A single phenylalanine on a helix of Skp, a bacterial molecular chaperone, meets three parts of the starting nanobody at once: its framework and its binding loops CDR1 and CDR3. The structures and binding effects described here may be plausible, but all are computed and none is measured.

The target sequence is: MKKMVLTAAAAIFATWSVGAFADHVGVVDMKAIFTSSPKVKEIKAQLEKQFDPQKEHLQKMAQALQLDVQNYQKNKTVMNKKELSDAQEKITKQEDAFREGQSQFQQDIFKAQNDQLQQFMESVKSAVAIVAKKDQLDLVIPSNDVLYTKDTMDITKAVLENLK

The starting binder is: QVQLVESGGGLVQPGGSLRLSCAASGFLFSYFRMTWVRQAPGKGPEWIADITPDGSTNRDDSTKGRFTISRDNAKNTLYLQMTSLKPEDTALYYCTATSELYLDGYPGPGFRGPGTQVTVSS

Predicted complex (target, then binder):
């Protein structure tokens, strides 16, 4: 009674669905995004400006340490035991402070690079979404997962133009 | 809290094999070039191999294809497969990471792990 109507409807829908799928796939060369994006160049310039004072501070610390070591080497033969001990302690403290300052600088710049990279990748995702909507793409994949693609599937230039 | 932690070192006989691992956390690992470096006592650091985010590798010719670098971006882990080990391979092995936002002329990819000791001795 009700069973035969359902069977006929299922067959009709099965034949319709085959022609509806478009394989609109875009490919993005992420290496080209990083090498050619003006935004990446701006981020690097901003990071340089942010970290120039810390770089200069460490350079001054290295110069002061070098001078104190040179003075110690020049004068150690005429120093008494207390003078030798005091100079060695000062140099050791300067070496430790410089090493700690270098480590902190490397951590700070690495964190800033990671934070900026995260923000940049969000911008790339947004630009990809704009291009994908305009071109009616169903999927966008990075080129490093692709052995072959037609030039018309490569949306890298369009993504670059949509990066701020 | 960027961390790189190496493991897999140990004592091995000449001709043996080891697989080193470098576990990474606190940064976007899949977007960093990763590098293996070794340092023997009394010597400067020696670059071994690197691998780009897209999986392209470069190796030092002195290892003559005995060492293979690889990465698993899903596990945030870098690997070094070492075979046909020789006594001159005895060193502290550590990994480093280089950002695509690297700044030339600044303290660069000096961030490294503590390393894992590889000792090749009979």
């Amino acid at each position: 009674m009700k069973k035969m109507v359902l069977t006929a409807a299922a067959a009709i829908f099965a034949t319709w669905s085959v022609g509806a799928f478009a394989d609109h796939v875009g490919v993005v060369d992420m290496k080209a995004i990083f090498t050619s994006s003006p935004k990446v160049k701006e981020i690097k310039a901003q990071l340089e400006k942010q970290f120039d004072p810390q770089k200069e501070h460490l350079q001054k610390m290295a110069q002061a340490l070098q001078l104190d070591v040179q003075n110690y080497q020049k004068n150690k033969t005429v120093m008494n035991k207390k003078e030798l001990s005091d100079a060695q302690e000062k140099i050791t403290k300067q070496e430790d402070a410089f090493r700690e300052g270098q480590s902190q600088f490397q951590q700070d710049i690495f964190k800033a690079q990671n934070d900026q990279l995260q923000q940049f990748m969000e911008s790339v995702k947004s630009a990809v979404a704009i291009v994908a909507k305009k071109d009616q793409l169903d999927l966008v994949i990075p080129s490093n997962d692709v052995l072959y693609t037609k030039d018309t599937m490569d949306i890298t230039k369009a993504v670059l133009e949509n990066l701020k | 809290q960027v961390q790189l932690v190496e493991s897999g070192g140990g004592l091995v006989q000449p001709g043996g094999s080891l697989r080193l691992s470098c576990a990474a956390s606190g940064f976007l690992f899949s977007y960093f070039r990763m590098t293996w470096v070794r340092q023997a006592p009394g010597k400067g650091p020696e670059w071994i191999a690197d691998i780009t985010p897209d999986g392209s590798t470069n190796r030092d010719d002195s290892t003559k294809g005995r060492f293979t670098i690889s990465r698993d971006n899903a596990k945030n882990t870098l690997y070094l497969q070492m075979t046909s080990l020789k006594p001159e391979d005895t060193a502290l092995y550590y990994c480093t990471a280089t950002s695509e936002l690297y700044l030339d002329g600044y303290p660069g990819p000096g961030f490294r792990g503590p390393g894992t000791q590889v000792t090749v001795s009979s």

Numbering runs sequentially along each chain and follows no antibody scheme. The phenylalanine is Skp Phe110, and binder Val2, Phe27, Phe32 and Ala97 gather around it. Every mutation is made in the binder, and each design is built on and compared with the current lead, initially the starting sequence.

## Design 1: CDR2 and CDR3

This design combines p.Asp54Lys in CDR2 with p.Ala97Leu, p.Pro107Leu and p.Gly110Asp in CDR3. The first three original residues rest against Skp Asn144, Phe110 and Phe105, respectively, while the glycine grazes Skp Gln106. In silico, affinity falls far below that of the current lead. No reliable binding arrangement emerges, so the contacts cannot show which mutation is responsible.

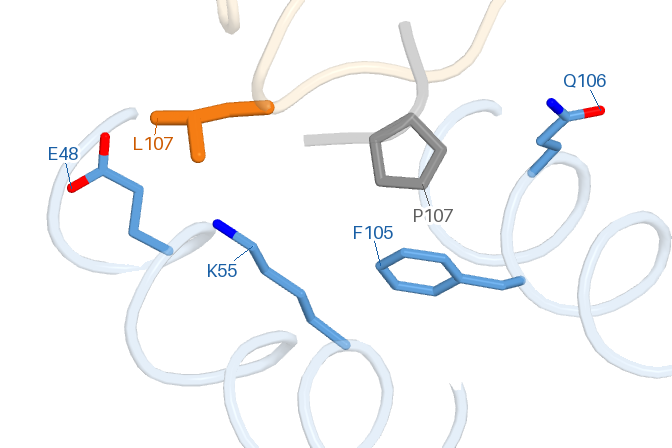
The p.Pro107Leu mutation is laid onto the earlier pose near Skp Glu48, Lys55, Phe105 and Gln106, with the old side chain gray, the new one orange and target residues blue. Throughout, dashed lines are the polar contacts of just the one model drawn; only those that persist from model to model count as bonds in the text.

## Design 2: two glutamates

In CDR3, p.Tyr102Glu replaces a residue that only brushes Skp Lys44 and Gln113, and p.Pro107Glu replaces one lying against Skp Phe105. As modeled, the pair appears to enhance binding, and this design becomes the current lead. Binder Glu102 remains peripheral, Glu107 just reaches Skp Gln106, and binder Glu100 loses its backbone hydrogen bond with Skp Lys44. These contacts do not explain the gain.

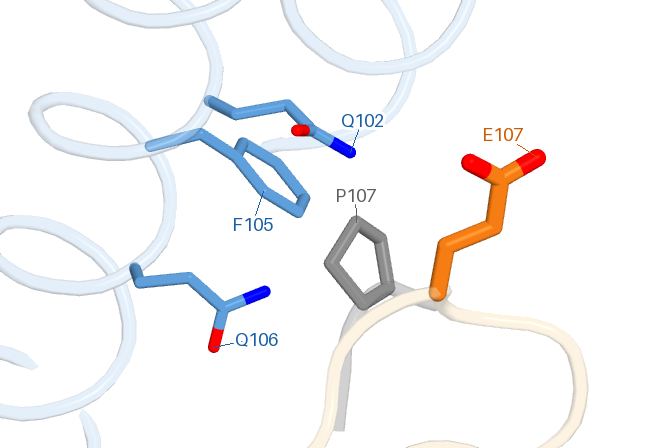
The p.Pro107Glu mutation is shown with Skp Gln102, Phe105 and Gln106.

## Design 3: opposite charges

The binder is altered in CDR3 by p.Ser99Arg and p.Leu103Asp. The serine sits against Skp Gln113, and the leucine among Skp Lys44, Leu47, Glu48 and Ile109. The predicted grip is greatly loosened, and the current lead stands. The variant cannot be placed with confidence. Aspartate plausibly suits neither the nonpolar surface nor nearby Skp Glu48, although the bulky arginine could also contribute.

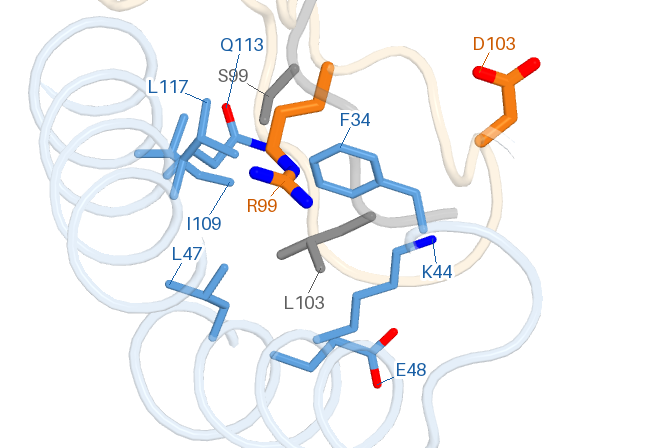
The p.Leu103Asp and p.Ser99Arg mutations are laid onto the earlier pose with Skp Phe34, Lys44, Leu47, Glu48, Ile109, Gln113 and Leu117.

## Design 4: position 31

The single mutation p.Tyr31Glu removes a CDR1 ring that contacts Skp Phe34 and Met121. The computed verdict on binding is favorable, and the variant becomes the current lead. The glutamate lies against Skp Leu117, while binder Glu100 regains its backbone hydrogen bond with Skp Lys44 and binder Ser99 eases away from Skp Gln113. The recovered bond may help, but it is not obvious why a charge should suit this nonpolar patch.

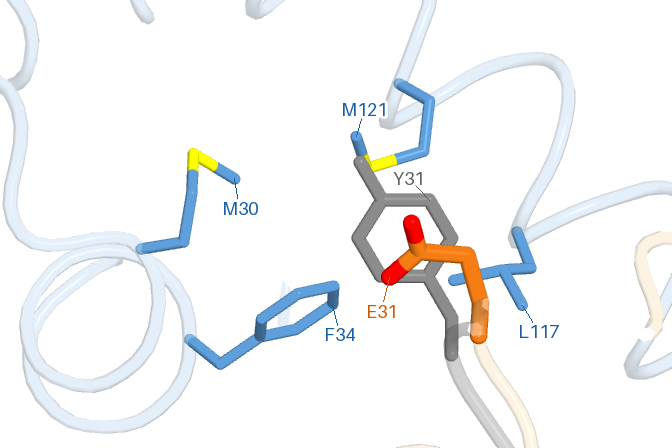
The p.Tyr31Glu mutation is shown with Skp Met30, Phe34, Leu117 and Met121.

## Design 5: rearranged acids

Here p.Gly26Ala in CDR1 joins p.Ser99Glu, p.Leu103Asp and p.Asp104Asn in CDR3. The original glycine, serine and aspartate only skim Skp Asn114, Leu117 and Glu48, respectively, whereas the leucine nestles against Skp Lys44, Leu47 and Glu48. In silico, affinity declines sharply, and nothing is carried forward. There is no dependable model of the complex. Two large losses now share p.Leu103Asp, which suggests that this position needs a hydrophobic side chain, though neither design isolates it.

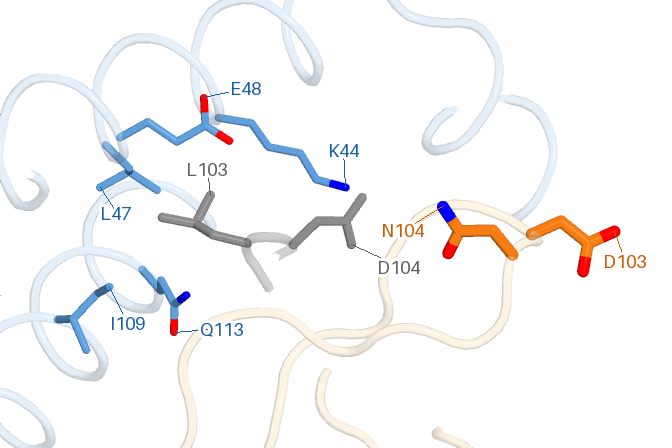
The p.Leu103Asp and p.Asp104Asn mutations are laid onto the earlier pose with Skp Lys44, Leu47, Glu48, Ile109 and Gln113.

## Design 6: size and charge

The mutations are p.Asp54Thr, p.Ala97Val, p.Asp104Arg and p.Tyr106Ala. The first two positions contact Skp Asn144 and Phe110, and the third grazes Skp Glu48. The CDR3 tyrosine spans Skp Glu48, Phe51, Lys55, Phe105 and Ile109, hydrogen bonding with Skp Glu48 and Asp52. The modeled combination appears to impair binding and is set aside.

The binder shifts, bringing its Thr54 to Skp Lys31 and its Ala106 to Skp Leu58 and Phe105, while its Val97 stays on Skp Phe110. Backbone hydrogen bonds link binder Arg104 to Skp Gln59 and binder Ala106 to Skp Gln106. Losing the tyrosine's ring and hydroxyl is a likely cause, but the four mutations cannot be separated.

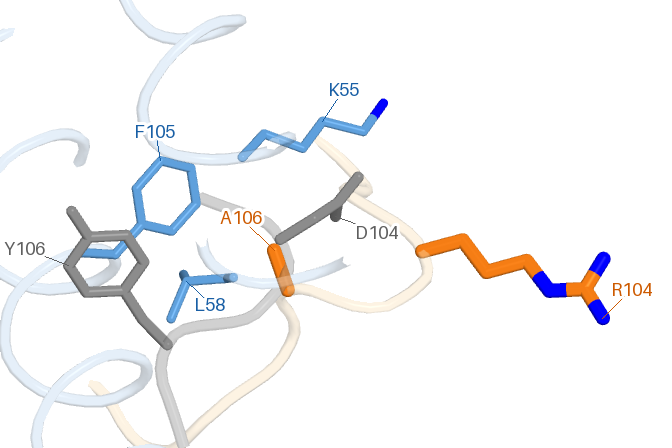
The p.Tyr106Ala and p.Asp104Arg mutations are shown with Skp Lys55, Leu58 and Phe105, the old binder laid onto the new pose.

## Design 7: the end of CDR3

The binder is altered by p.Gly110Trp, at a glycine in faint contact with Skp Gln106, and p.Phe111Val, at a ring resting on Skp Phe110. Its predicted grip loosens, so the current lead is kept. The tryptophan gains no real contact, and the valine still meets Skp Phe110. A small branched side chain may cover that ring less well, or tryptophan may restrict a loop that glycine leaves flexible.

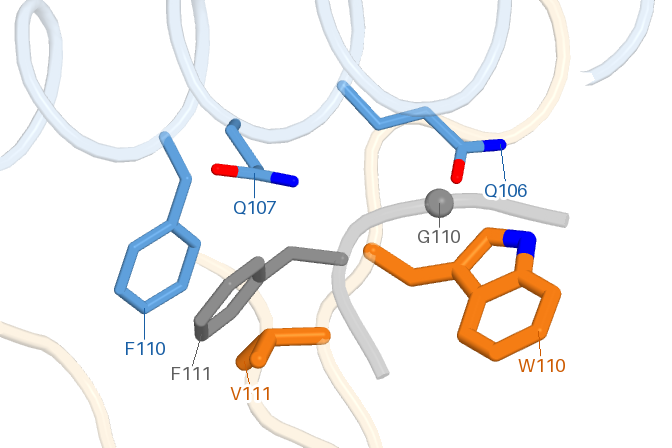
The p.Phe111Val and p.Gly110Trp mutations are shown with Skp Gln106, Gln107 and Phe110.

## Design 8: CDR1 hydrophobic residues

This design pairs p.Leu28Ile with p.Phe32Trp. The leucine contacts Skp Leu117 and Gln118 and has a backbone hydrogen bond with Skp Asn114, while the phenylalanine covers Skp Phe110, Asn114 and Leu117. The computed verdict on binding is unfavorable, and neither mutation is retained. Isoleucine loses Skp Leu117, whereas tryptophan adds contact with Skp Gln113 and a hydrogen bond to Skp Asn114. The shape of the nonpolar fit may therefore matter more than added contacts.

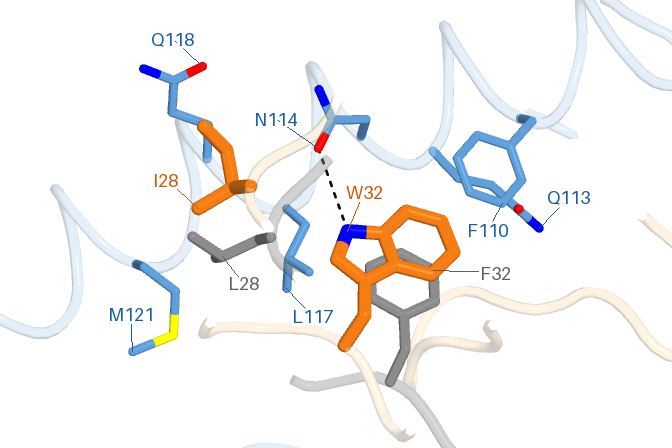
The p.Phe32Trp and p.Leu28Ile mutations are shown with Skp Phe110, Gln113, Asn114, Leu117, Gln118 and Met121.

## Design 9: position 102

The reversion p.Glu102Tyr replaces a glutamate that scarcely reaches Skp Lys44 and Gln113. In silico, affinity is on par with the current lead, which stays in place. The tyrosine is equally peripheral, although binder Glu107 now takes over Skp Ile109 from binder Tyr106 and hydrogen bonds to Skp Gln113. By inference, the gain in design 2 owes more to p.Pro107Glu than to its partner.

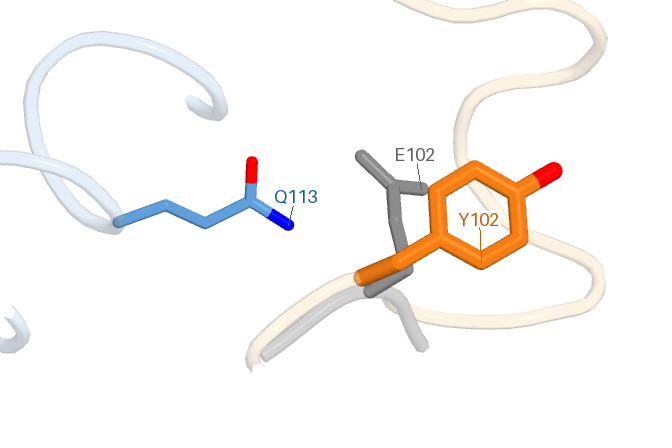
The p.Glu102Tyr mutation is shown with Skp Gln113.

## Design 10: CDR1 and CDR3

Here p.Phe27Leu and p.Glu100Pro accompany the reversions p.Glu31Tyr and p.Glu102Tyr. Beforehand, binder Phe27 contacts Skp Phe110 and Asn114, and binder Glu100 lies on Skp Phe34 with a backbone hydrogen bond to Skp Lys44. Binder Glu31 meets Skp Leu117, and binder Glu102 skims Skp Lys44 and Gln113. The modeled combination appears to enhance binding, and all four mutations enter the current lead.

Binder Leu27 keeps Skp Phe110, and binder Gly26 gains a backbone hydrogen bond with Skp Asn114. The proline settles on Skp Phe34 and Leu117, while the restored Tyr31 covers Skp Met30, Phe34 and Met121. Fuller nonpolar coverage of this patch is a plausible reason. Tyrosine alone cannot take the credit, since glutamate outranks it at position 31 in design 4.

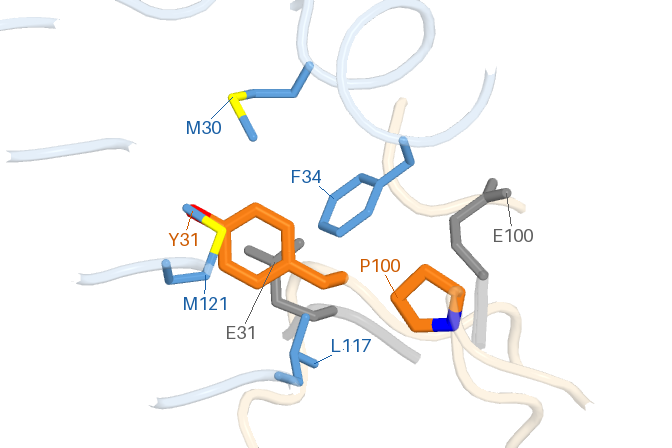
The p.Glu31Tyr and p.Glu100Pro mutations are shown with Skp Met30, Phe34, Leu117 and Met121.

## Design 11: shorter polar side chains

The binder is altered by p.Tyr102Asp, at the fringe of Skp Lys44 and Gln113, and p.Glu107Ser, which removes a side chain resting on Skp Ile109 and hydrogen bonded to Skp Gln113. Its predicted grip stays much as it was, and the current lead is unchanged. The serine contacts Skp Phe105 and forms a backbone hydrogen bond with Skp Gln106, which may compensate for the glutamate's lost interactions.

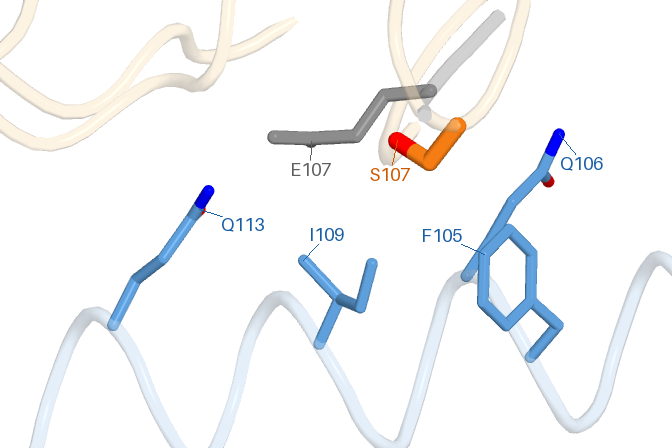
The p.Glu107Ser mutation is shown with Skp Phe105, Gln106, Ile109 and Gln113.

## Design 12: two leucines

The mutation p.Leu27Val shortens a CDR1 residue on Skp Phe110. Its partner, p.Leu101Asp, replaces a CDR3 residue seated among Skp Ile43, Gln113, Gln116 and Leu117, with a backbone hydrogen bond to Skp Gln113. The computed verdict on binding is strongly unfavorable, and the pair is dropped. Valine still reaches Skp Phe110, but aspartate holds no lasting contact, binder Pro100 leaves Skp Phe34 and Leu117, and binder Leu103 leaves Skp Leu47. The cost of burying a charge probably dislodges this stretch of CDR3.

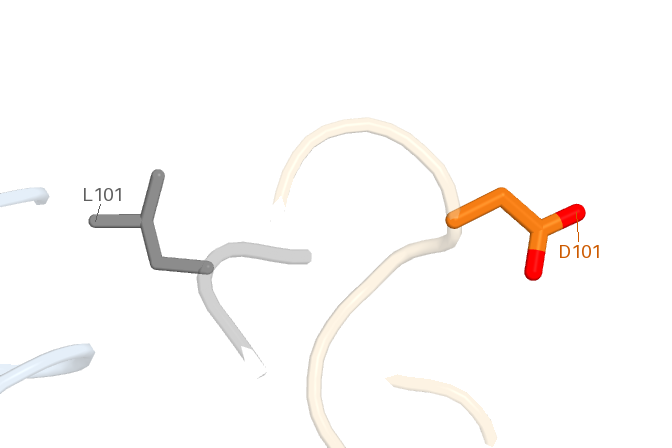
The p.Leu101Asp mutation is shown with the old binder laid onto the new pose and no Skp residue near enough to draw.

## Design 13: positions 28, 31, 110 and 111

In CDR1, p.Leu28Thr alters a contact with Skp Leu117 and Gln118, and p.Tyr31Leu one with Skp Met30, Phe34 and Met121. In CDR3, p.Gly110Val and p.Phe111Tyr replace residues that brush Skp Gln106 and lie on Skp Phe110, respectively. In silico, affinity declines relative to the current lead, which is retained. Neither threonine nor valine keeps a stable contact, the new leucine misses Skp Met30, and the new tyrosine stays on Skp Phe110. Binder Phe32 and Ala97 both lose that ring, suggesting a looser seating around CDR1.

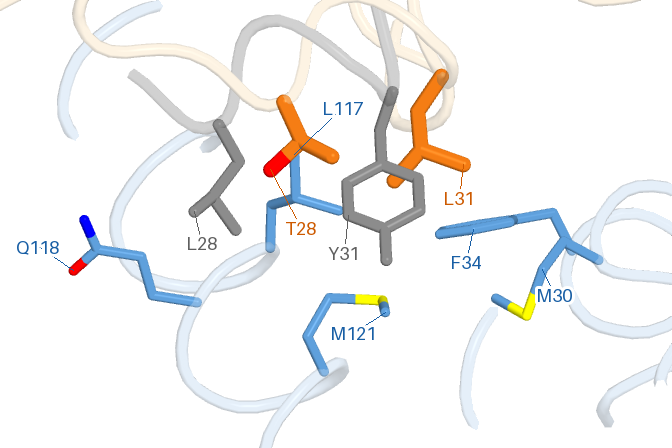
The p.Tyr31Leu and p.Leu28Thr mutations are shown with Skp Met30, Phe34, Leu117, Gln118 and Met121.

## Design 14: position 110

The single mutation p.Gly110Lys puts a long, charged side chain where glycine grazes Skp Gln106. As modeled, it appears to leave binding essentially unaffected, and it is not adopted. The lysine hardly engages Skp, and binder Glu107 loses its contacts with Skp Ile109 and Gln113 at no evident cost. Glycine thus seems dispensable at this edge of the interface.

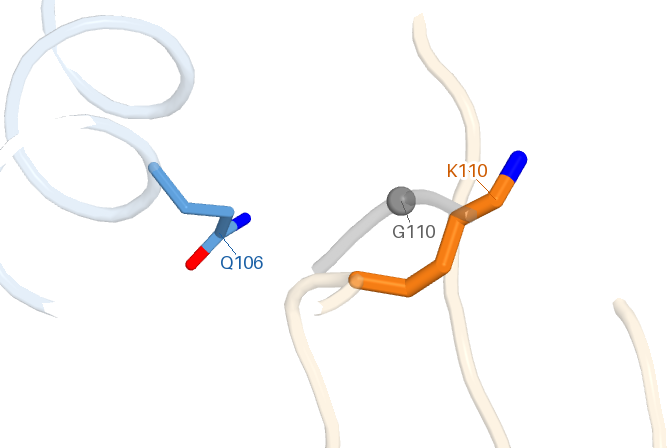
The p.Gly110Lys mutation is shown with Skp Gln106.

## Design 15: position 111

The binder is altered by p.Phe111Tyr alone, adding a hydroxyl to the ring that meets Skp Phe110. Its predicted grip is about the same, and the current lead remains. Tyrosine preserves the contact, presumably because it offers the same aromatic surface. The loss in design 13 therefore probably arises from the other mutations there.

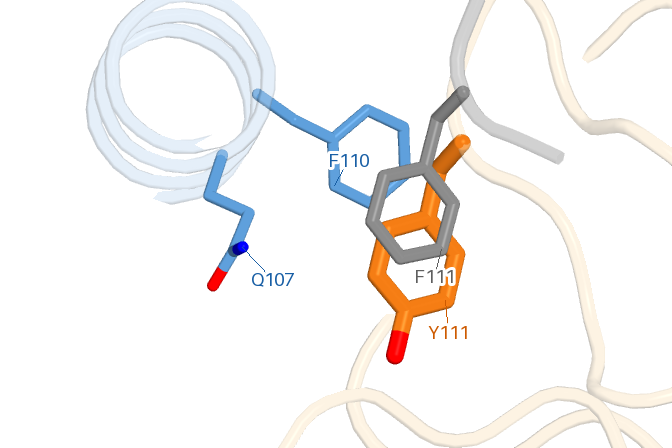
The p.Phe111Tyr mutation is shown with Skp Gln107 and Phe110.

## Design 16: aliphatic replacements

This design combines p.Gly26Leu, p.Leu27Val, p.Gly105Leu and p.Phe111Leu. The glycines form backbone hydrogen bonds with Skp Asn114 and Lys55, respectively, and the other two residues contact Skp Phe110. The computed verdict on binding is unfavorable, and the current lead is kept. Binder Leu26 loses its hydrogen bond and moves onto Skp Phe110, while binder Val27 turns to Skp Gln118. Binder Leu105 keeps its bond and adds Skp Glu48, and binder Leu111 stays on Skp Phe110. The rearranged CDR1 or the missing ring at binder position 111 could account for the decline.

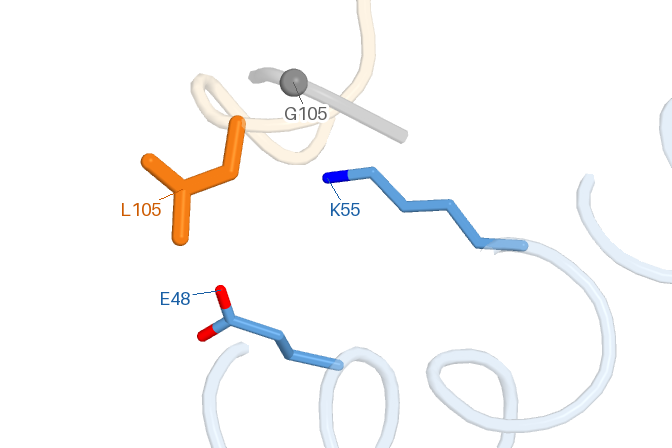
The p.Gly105Leu mutation is shown with Skp Glu48 and Lys55.

## The resulting interface

The best design overall is design 10, whose predicted binding is far better than that of the start and whose interface is modeled with confidence. Its net mutations are p.Phe27Leu, p.Glu100Pro and p.Pro107Glu.

Its sequence is: QVQLVESGGGLVQPGGSLRLSCAASGLLFSYFRMTWVRQAPGKGPEWIADITPDGSTNRDDSTKGRFTISRDNAKNTLYLQMTSLKPEDTALYYCTATSPLYLDGYEGPGFRGPGTQVTVSS

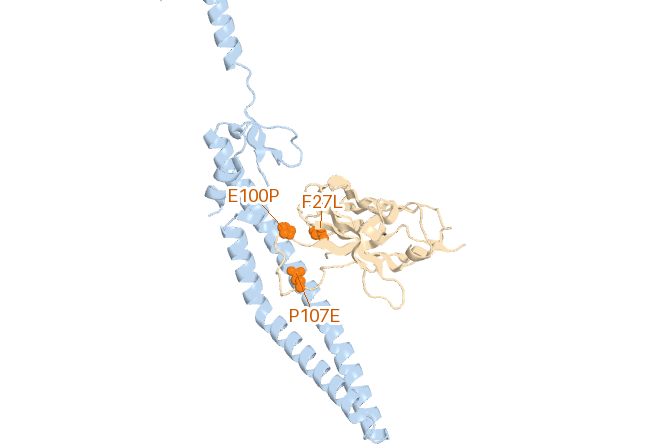
The whole final complex is shown with Skp pale blue, the binder pale orange and the side chains that differ from the start as orange spheres.

The predictions favor a hydrophobic CDR3 laid across the Skp helices, although most evidence for individual positions comes from combined mutations. Leucine suits binder position 101, against Skp Ile43 and Leu117, and position 103, against Skp Leu47. Binder Tyr106 supplies both a ring for Skp Phe51 and a hydrogen bond to Skp Asp52. Binder Pro100 and Tyr31 together cover Skp Phe34, with binder Leu28 nearby on Skp Leu117. Around Skp Phe110, the favored binder residues are Leu27, Phe32, Ala97 and either phenylalanine or tyrosine at 111, supported by the backbone hydrogen bond of Gly26.

Charge appears tolerable at binder positions 31, 102, 107 and 110, and serine serves about as well as glutamate at 107. The predictions argue most strongly against aspartate in place of binder Leu101 or Leu103. They also disfavor combinations that strip the ring from binder position 106 or 111, or that draw binder position 28 away from Skp Leu117.